# Nanobody mutations at the interface with a DUF6922 protein

The starting design is a 119-residue nanobody (VHH) modelled against a DUF6922 domain-containing protein from Candidatus Beckwithbacteria. All structures and changes in binding described here come from computation, not experiment.

Target: MIPKHLPKKFYKFFWDTPLEQLNLDTHRRYVAERLLENGNVESVVWLKKTFGKDFIIGIVKTSRSISRKTANFFHNIYNIPKEEILCFQEDFRQKHRQIWID

Starting design: QVQLVESGGGLVQPGGSLRLSCAASGSISSFNAVGWYRQAPGEQRESVASMTGDNLELYADSVKGRFTISRDNAKNTVALQMNSLKPEDTAVYYCHANRRVSGTNYHYWGQGTQVTVSS

Predicted complex (target, then binder):
Amino acid sequence: MIPKHLPKKFYKFFWDTPLEQLNLDTHRRYVAERLLENGNVESVVWLKKTFGKDFIIGIVKTSRSISRKTANFFHNIYNIPKEEILCFQEDFRQKHRQIWID
Amino acid sequence: QVQLVESGGGLVQPGGSLRLSCAASGSISSFNAVGWYRQAPGEQRESVASMTGDNLELYADSVKGRFTISRDNAKNTVALQMNSLKPEDTAVYYCHANRRVSGTNYHYWGQGTQVTVSS
Repeated sequence: MIPKHLPKKFYKFFWDTPLEQLNLDTHRRYVAERLLENGNVESVVWLKKTFGKDFIIGIVKTSRSISRKTANFFHNIYNIPKEEILCFQEDFRQKHRQIWID
Repeated sequence: QVQLVESGGGLVQPGGSLRLSCAASGSISSFNAVGWYRQAPGEQRESVASMTGDNLELYADSVKGRFTISRDNAKNTVALQMNSLKPEDTAVYYCHANRRVSGTNYHYWGQGTQVTVSS
């Protein structure tokens, strides 16, 4: 069952989000990406309990918003084949090597 | 030293449309999040529309389906398209931006632009 509100202990990870407008069902991808990238162990446990392991694996495979470091961490924990993870594919890495602009 | 300047406010009839624009003196792409708030006289400032650092669009229920936020990095602007305007949309509208630098969150506000929806 998806709770109506994000637990208050995780509010600190949503510094740029008007939380009163956040719907955990509709915006579940956003919530997961934020917590996987910026959260802590407790928030990942909560994600797994709330949305399930397969949902987390799907996010890790397809997200354009998580870092390579985060993707590698979950690749190891959930034994996700690297070839199935978008941020490890050559096209994705090529886009991230573009010239930096200040 | 980021400055936000709103434009596009004015007087409009019910059912009409307005497009608000917010120009940033710095690079708009350096903000984690941008958004629009509004405040009517005697009321608290409320979030109207926002675009988070991950480009999630969030809207107040009262404007959903009528207002659309957009961000144009090439023009260094944030816009709010307001359609099907109602008298209850009358307020001062403020551009807002958030920038996270070395773990510290900075919030920037424009001076506001008046929107009046009246016959």

Numbering is sequential along each chain and follows no antibody scheme.

The binder's CDR2 supplies much of the starting interface. Its Ser50, Thr52, Leu56 and Leu58 cover the target's Pro18, His27 and Tyr30, while its Asp54 forms a salt bridge with target Arg34. Target Asp16 lies against Ala33 of CDR1 and hydrogen-bonds with the binder backbone at Gly53. At the edges, framework Ser47 hydrogen-bonds with target Gln21, and CDR3 residues Arg100 and Asn105 rest on target Trp15.

Each design is made from the current lead, the best so far, and compared with it. Mutations always refer to the binder.

## CDR2 at target Pro18 and His27

L58V shortens the leucine that lies against target Pro18 and His27. Predicted affinity falls sharply, and no reliable binding pose emerges. Valine is still nonpolar, but probably lacks the reach to fill the space between these rings.

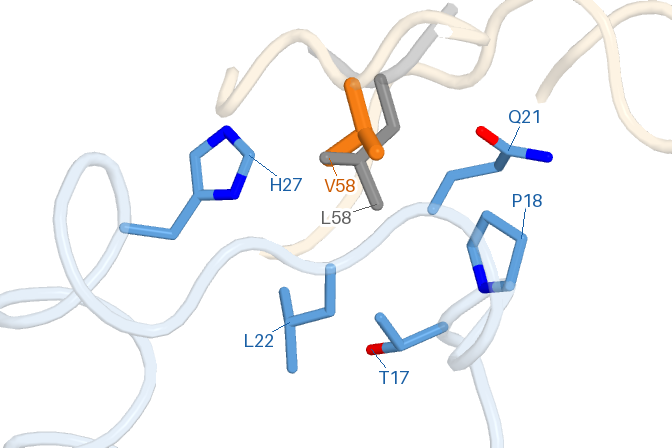
L58V beside target Pro18, Gln21 and His27, with the old side chain gray, the new one orange and target residues blue. Here and below, any dashes link polar atoms that lie close in one sampled model; the description keeps to bonds found in a majority of the models.

L58K puts a long, charged side chain at the same site. The result is a large fall in predicted affinity, again with an uncertain pose. Lysine has enough length, but burying its charge in this patch is likely to be costly.

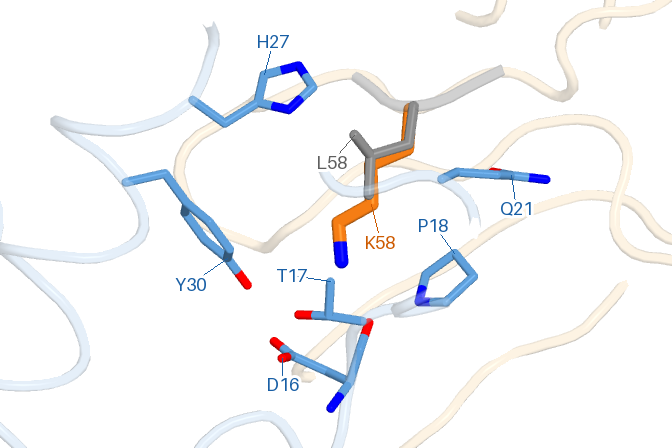
L58K, laid onto the earlier design's pose, near target Pro18, His27 and Tyr30.

## CDR3 at target Trp15

R100P replaces the arginine resting on target Trp15 with proline. Predicted affinity falls, and the binder cannot be placed with confidence. Arginine can lay its long chain and flat tip against an indole ring, which proline presumably cannot reproduce.

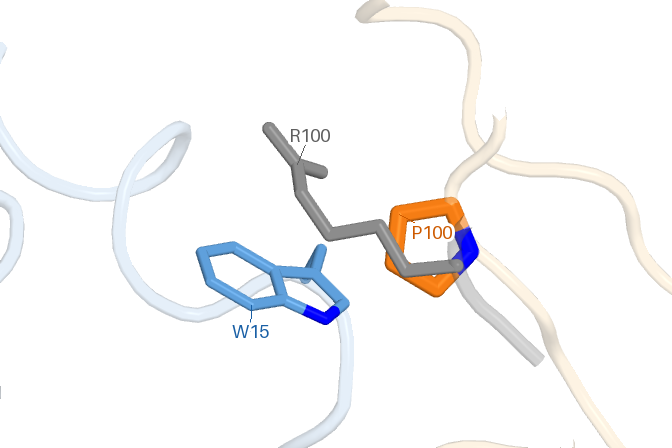
R100P near target Trp15.

R100N offers Trp15 a short, neutral amide in place of that arginine. This also lowers predicted affinity and leaves the pose unresolved. Polarity alone appears to be no substitute for arginine's length or charge.

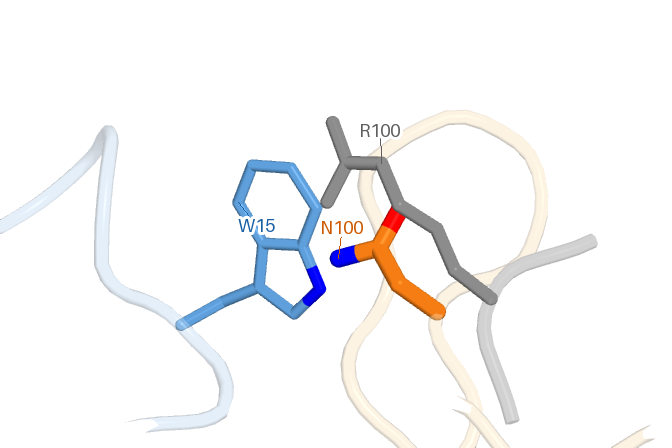
R100N with target Trp15.

R100I presents the same tryptophan with a branched hydrocarbon. Here predicted affinity falls steeply, with no dependable pose. Hydrophobicity does not seem to replace arginine either, although why isoleucine fares worse than proline or asparagine is unclear.

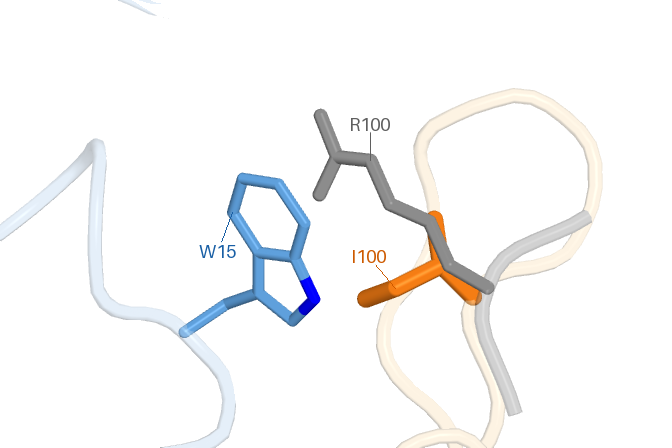
R100I alongside target Trp15.

## CDR2 from target Gln21 to Tyr30

Y59T shrinks a tyrosine that only grazes target Gln21. Predicted affinity is essentially unchanged, and the starting design stays in the lead. Threonine grazes Gln21 too. Elsewhere, binder Asn32 settles against target Asp16, while the binder's Ser50 contact, Gly53 hydrogen bond and Asp54 salt bridge disappear, suggesting that these interactions are replaceable.

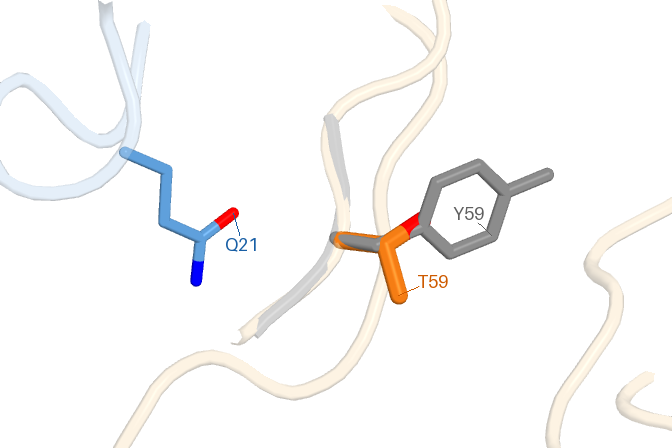
Y59T next to target Gln21.

L56Y and R100F together introduce aromatic rings where leucine touches target His27 and Tyr30 and arginine touches target Trp15. Predicted affinity falls, and the model gives no trustworthy pose. The other replacements of Arg100 make R100F a plausible cause, but the effect of L56Y cannot be separated from it.

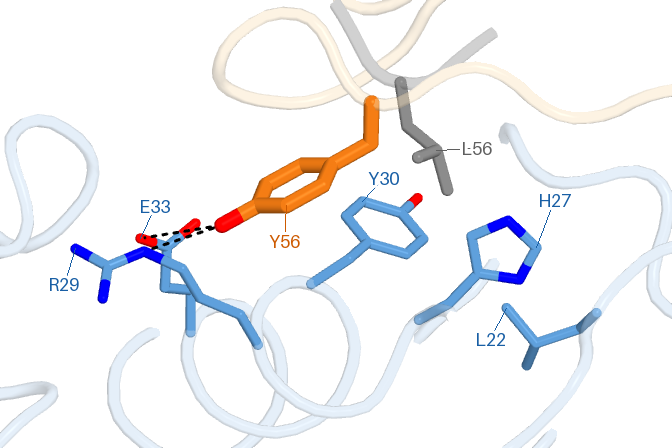
L56Y near target His27, Arg29, Tyr30 and Glu33.

L56P alone exchanges the leucine on target His27 and Tyr30 for proline. A large fall in predicted affinity follows, with no well-defined pose. Proline shortens the side chain and restricts the backbone, and either could disturb how CDR2 covers these rings.

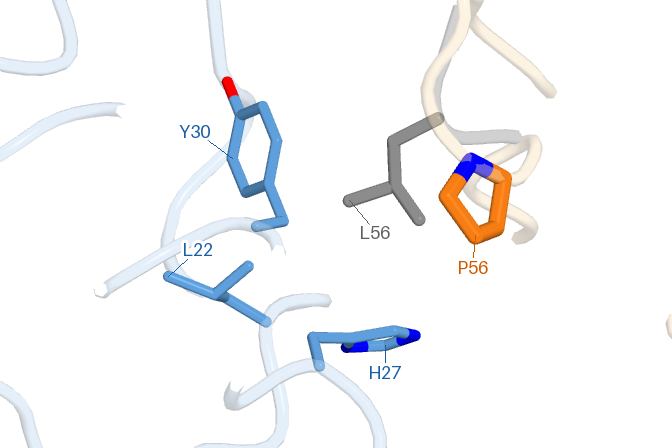
L56P, laid onto the earlier design's pose, near target Leu22, His27 and Tyr30.

S50T adds a methyl group to the serine against target Pro18. Predicted affinity holds steady, and the mutation is not kept. Threonine makes the same contact, so the extra carbon appears to fit without adding anything useful.

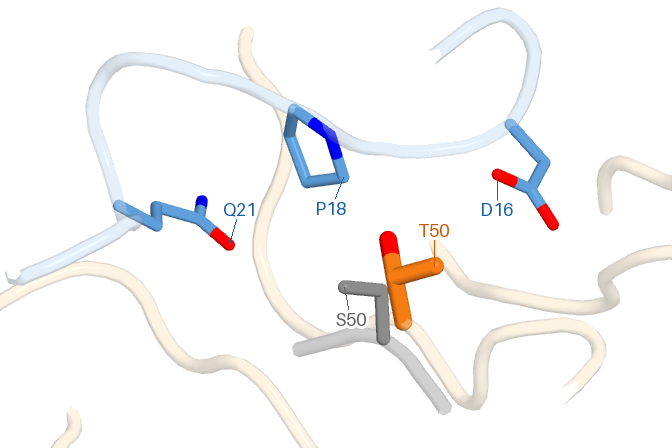
S50T beside target Asp16, Pro18 and Gln21.

## CDR1 and CDR3 around target Trp15 and Asp16

N32R and N98A replace two asparagines with only glancing contacts, the former with target Asp16 and the latter with both Trp15 and Asp16. Predicted affinity rises, and this design becomes the current lead. Binder Arg32, Ala98 and His107 all now press against Trp15, and binder Thr52 hydrogen-bonds with target Tyr30. Arg32 comes near the like charge of target Arg34, and the binder loses its Gly53 hydrogen bond and its Asp54 contacts with Tyr30 and Arg34. Better enclosure of the tryptophan may outweigh these costs, though neither mutation can be credited individually.

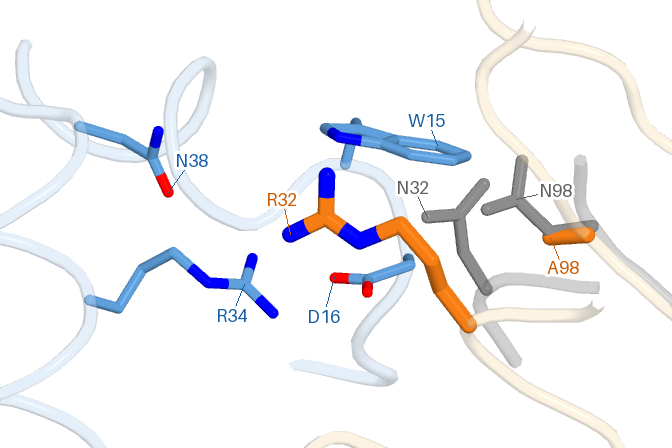
N32R and N98A near target Trp15, Asp16, Arg34 and Asn38.

R99V changes a CDR3 arginine that just brushes target Trp15. Predicted affinity rises again, and the mutation is carried forward. Valine is equally marginal to Trp15, but neighboring Ala98 now also meets target Asp16. The benefit is probably indirect, perhaps because valine favors an extended backbone that seats the base of the loop.

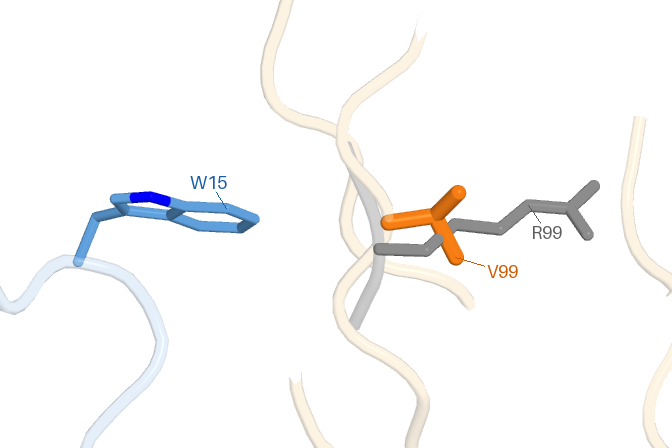
R99V near target Trp15.

## CDR2 at the Pro18 patch

L58F enlarges the leucine on target Pro18 and His27 to an aromatic ring. Predicted affinity hardly moves, so the lead retains leucine. Phenylalanine keeps those contacts and also reaches target Thr17, Gln21, Leu22 and Tyr30, while binder Ser47 loses contact with Pro18. The site seems to accept a large nonpolar residue without rewarding bulk beyond leucine's.

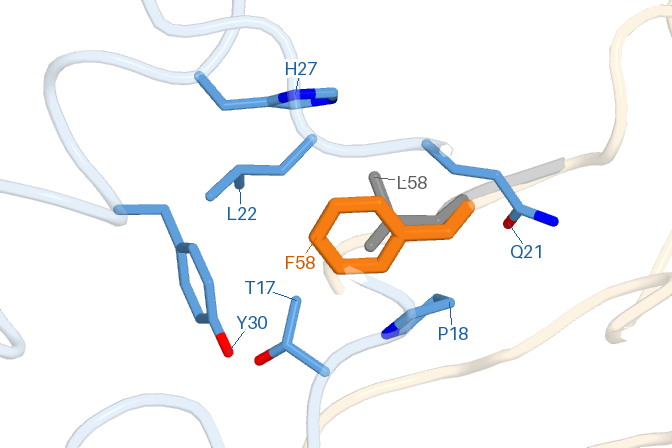
L58F among target Thr17, Pro18, Gln21, Leu22, His27 and Tyr30.

## The binder loops facing target Asp16 and Arg34

A33D and Y106K add opposite charges, one at the alanine against target Asp16 and one at a tyrosine that skims target Trp15. Predicted affinity falls heavily, and no convincing pose is found. Repulsion between the new aspartate and Asp16 is a reasonable explanation, but Y106K may also contribute.

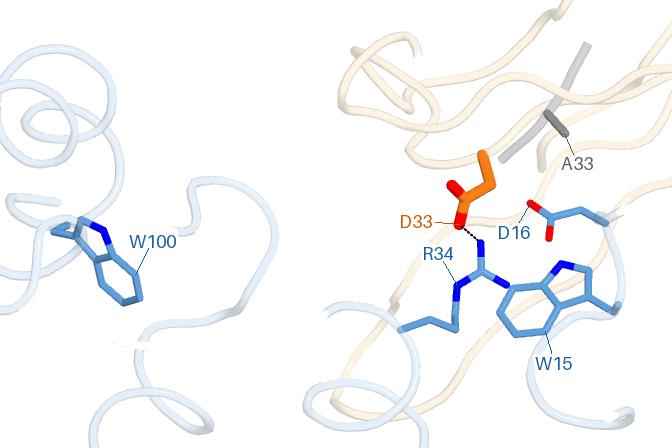
A33D near target Trp15, Asp16 and Arg34.

R32L is paired with Y59S. In the current lead, Arg32 contacts target Trp15 and Asp16 close to Arg34, and Tyr59 lightly touches target Gln21. The pair lowers predicted affinity. Leucine keeps the Trp15 contact and removes the like-charge pairing, but gives up Asp16. The Ser59 backbone hydrogen-bonds with Gln21, and binder Ser50 leaves target Pro18. Losing a positive charge near Asp16 may be responsible, although the two mutations are not isolated.

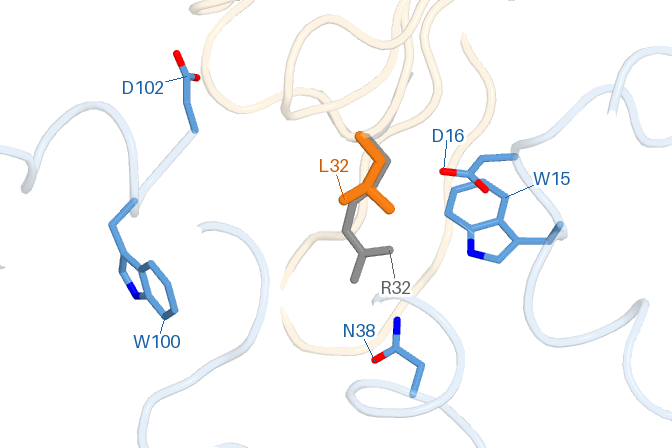
R32L near target Trp15, Asp16 and Asn38.

## CDR2, CDR1 and CDR3 at the rim

D54S removes the charge from an aspartate that, in the current lead, makes only faint contact with target Ser65. There is no appreciable change in predicted affinity, and Asp54 stays. Serine is just as peripheral, and binder Leu58 picks up target Leu22. With the original salt bridge already gone, the charge probably has little left to contribute.

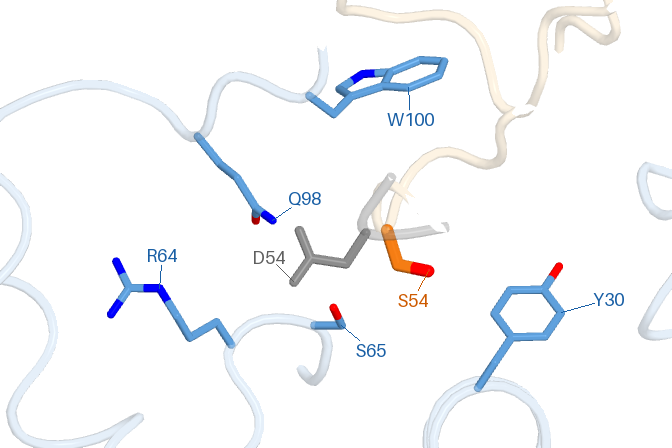
D54S near target Tyr30, Arg64 and Ser65.

F31W and H107Y enlarge two rings: a CDR1 phenylalanine with no consistent target contact, and the CDR3 histidine against target Trp15. Predicted affinity falls sharply. Yet Tyr107 keeps that contact and hydrogen-bonds to the Trp15 backbone, binder Arg100 returns to Trp15, and Trp31 still has no lasting partner. These contacts do not explain the fall, which could come from either mutation.

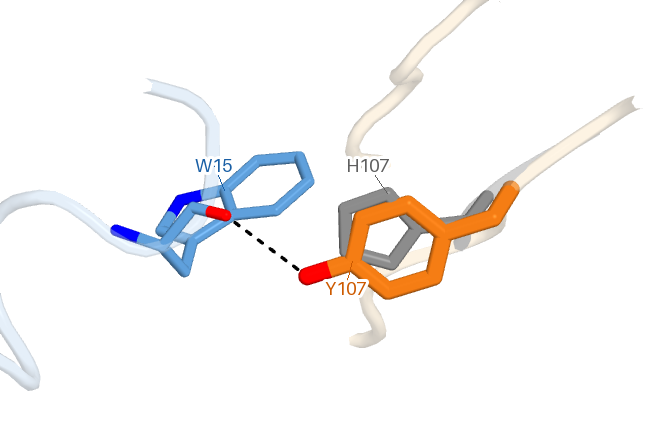
H107Y beside target Trp15.

N55Q lengthens a CDR2 asparagine that has no persistent contact with the target. Predicted affinity stays level, and the lead is unchanged. Glutamine also finds no partner, consistent with a position outside the working interface.

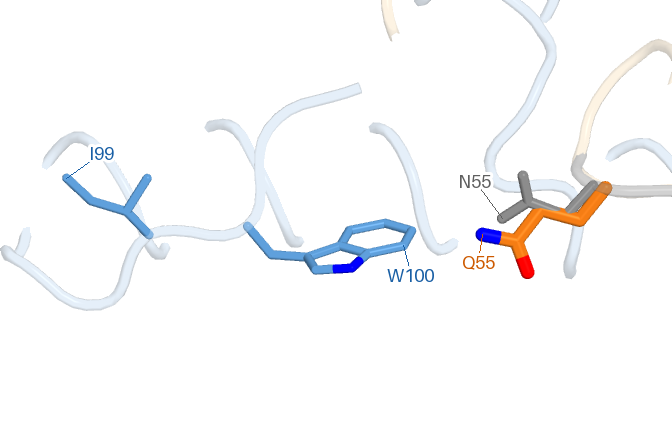
N55Q with target Ile99 and Trp100.

## The center of the interface

A33R puts a long, positive side chain in place of the alanine against target Asp16. Predicted affinity rises, making this the current lead. Arg33 forms a salt bridge with Asp16, hydrogen-bonds to its backbone and to target Tyr30, and lies along target Thr17 and Pro18. Target Gln21 gains a contact from binder Leu58 and a hydrogen bond from the Tyr59 backbone, while binder Ser50 leaves Pro18. Complementing Asp16 in both charge and hydrogen bonding likely outweighs the nearness of target Arg34.

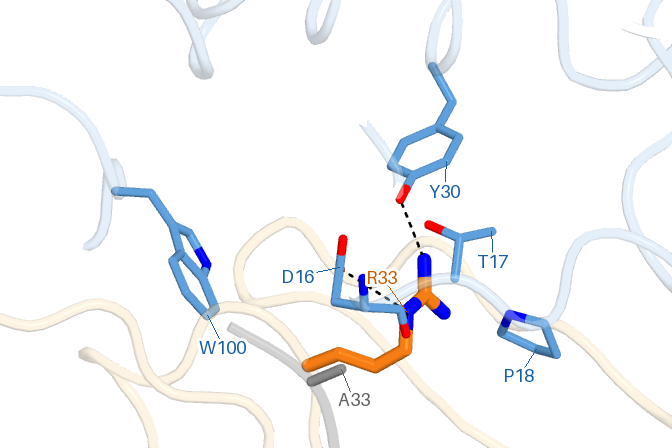
A33R among target Asp16, Thr17, Pro18 and Tyr30.

L58Q substitutes a polar residue of similar size for the leucine now touching target Pro18, Gln21 and His27. The fall in predicted affinity is large. The binder shifts, and glutamine retains only Pro18. Binder Arg33 loses target Thr17, and the Tyr59 backbone bond to Gln21 disappears. With the valine, lysine and phenylalanine designs, this suggests that position 58 needs both bulk and nonpolar character.

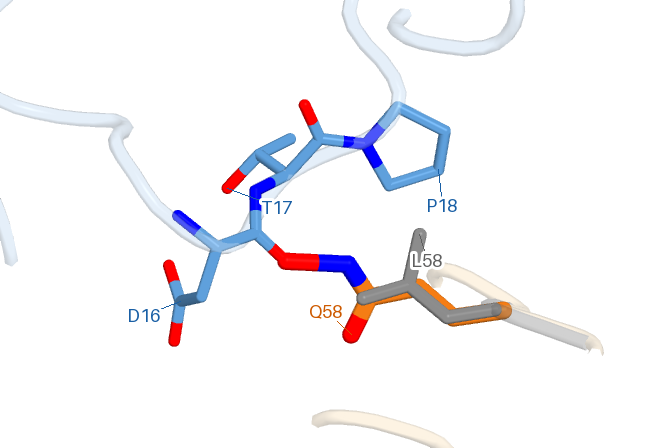
L58Q, with the old binder laid onto the new pose, near target Asp16, Thr17 and Pro18.

## The final complex

The best design overall carries N32R, A33R, N98A and R99V. Its predicted affinity is far above that of the start, and its interface is modelled with confidence.

Final design: QVQLVESGGGLVQPGGSLRLSCAASGSISSFRRVGWYRQAPGEQRESVASMTGDNLELYADSVKGRFTISRDNAKNTVALQMNSLKPEDTAVYYCHAAVRVSGTNYHYWGQGTQVTVSS

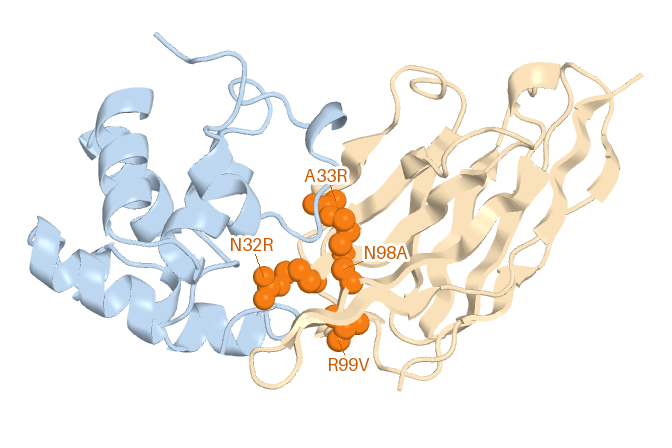
The whole final complex, with the target pale blue, the binder pale orange and side chains that differ from the start as orange spheres.

## What the target favors

The predictions favor a binder that pairs a positive charge with target Asp16 and encloses target Trp15. Arginine at binder position 33 has the clearest support, linking Asp16 to the target's Pro18 and Tyr30. Around Trp15, the favored combination is Arg32 with a small Ala98, accompanied by Asn105 and His107 and backed by Val99. Arg100 is worth retaining, since every design replacing it loses predicted affinity, even though it is not among the final design's main contacts.

The target's Pro18, His27 and Tyr30 favor nonpolar cover, with leucine or phenylalanine at binder position 58 and leucine at 56. Target Gln21 is met by hydrogen bonds from binder Ser47 and the backbone at 59. Positions 50, 54, 55 and 59 tolerate the single mutations tried.

The predictions argue against short, polar or charged residues at 58 and proline at 56. Less certainly, because they come from paired mutations, they also disfavor an acid at 33, leucine at 32, and larger rings at 31 and 107 together.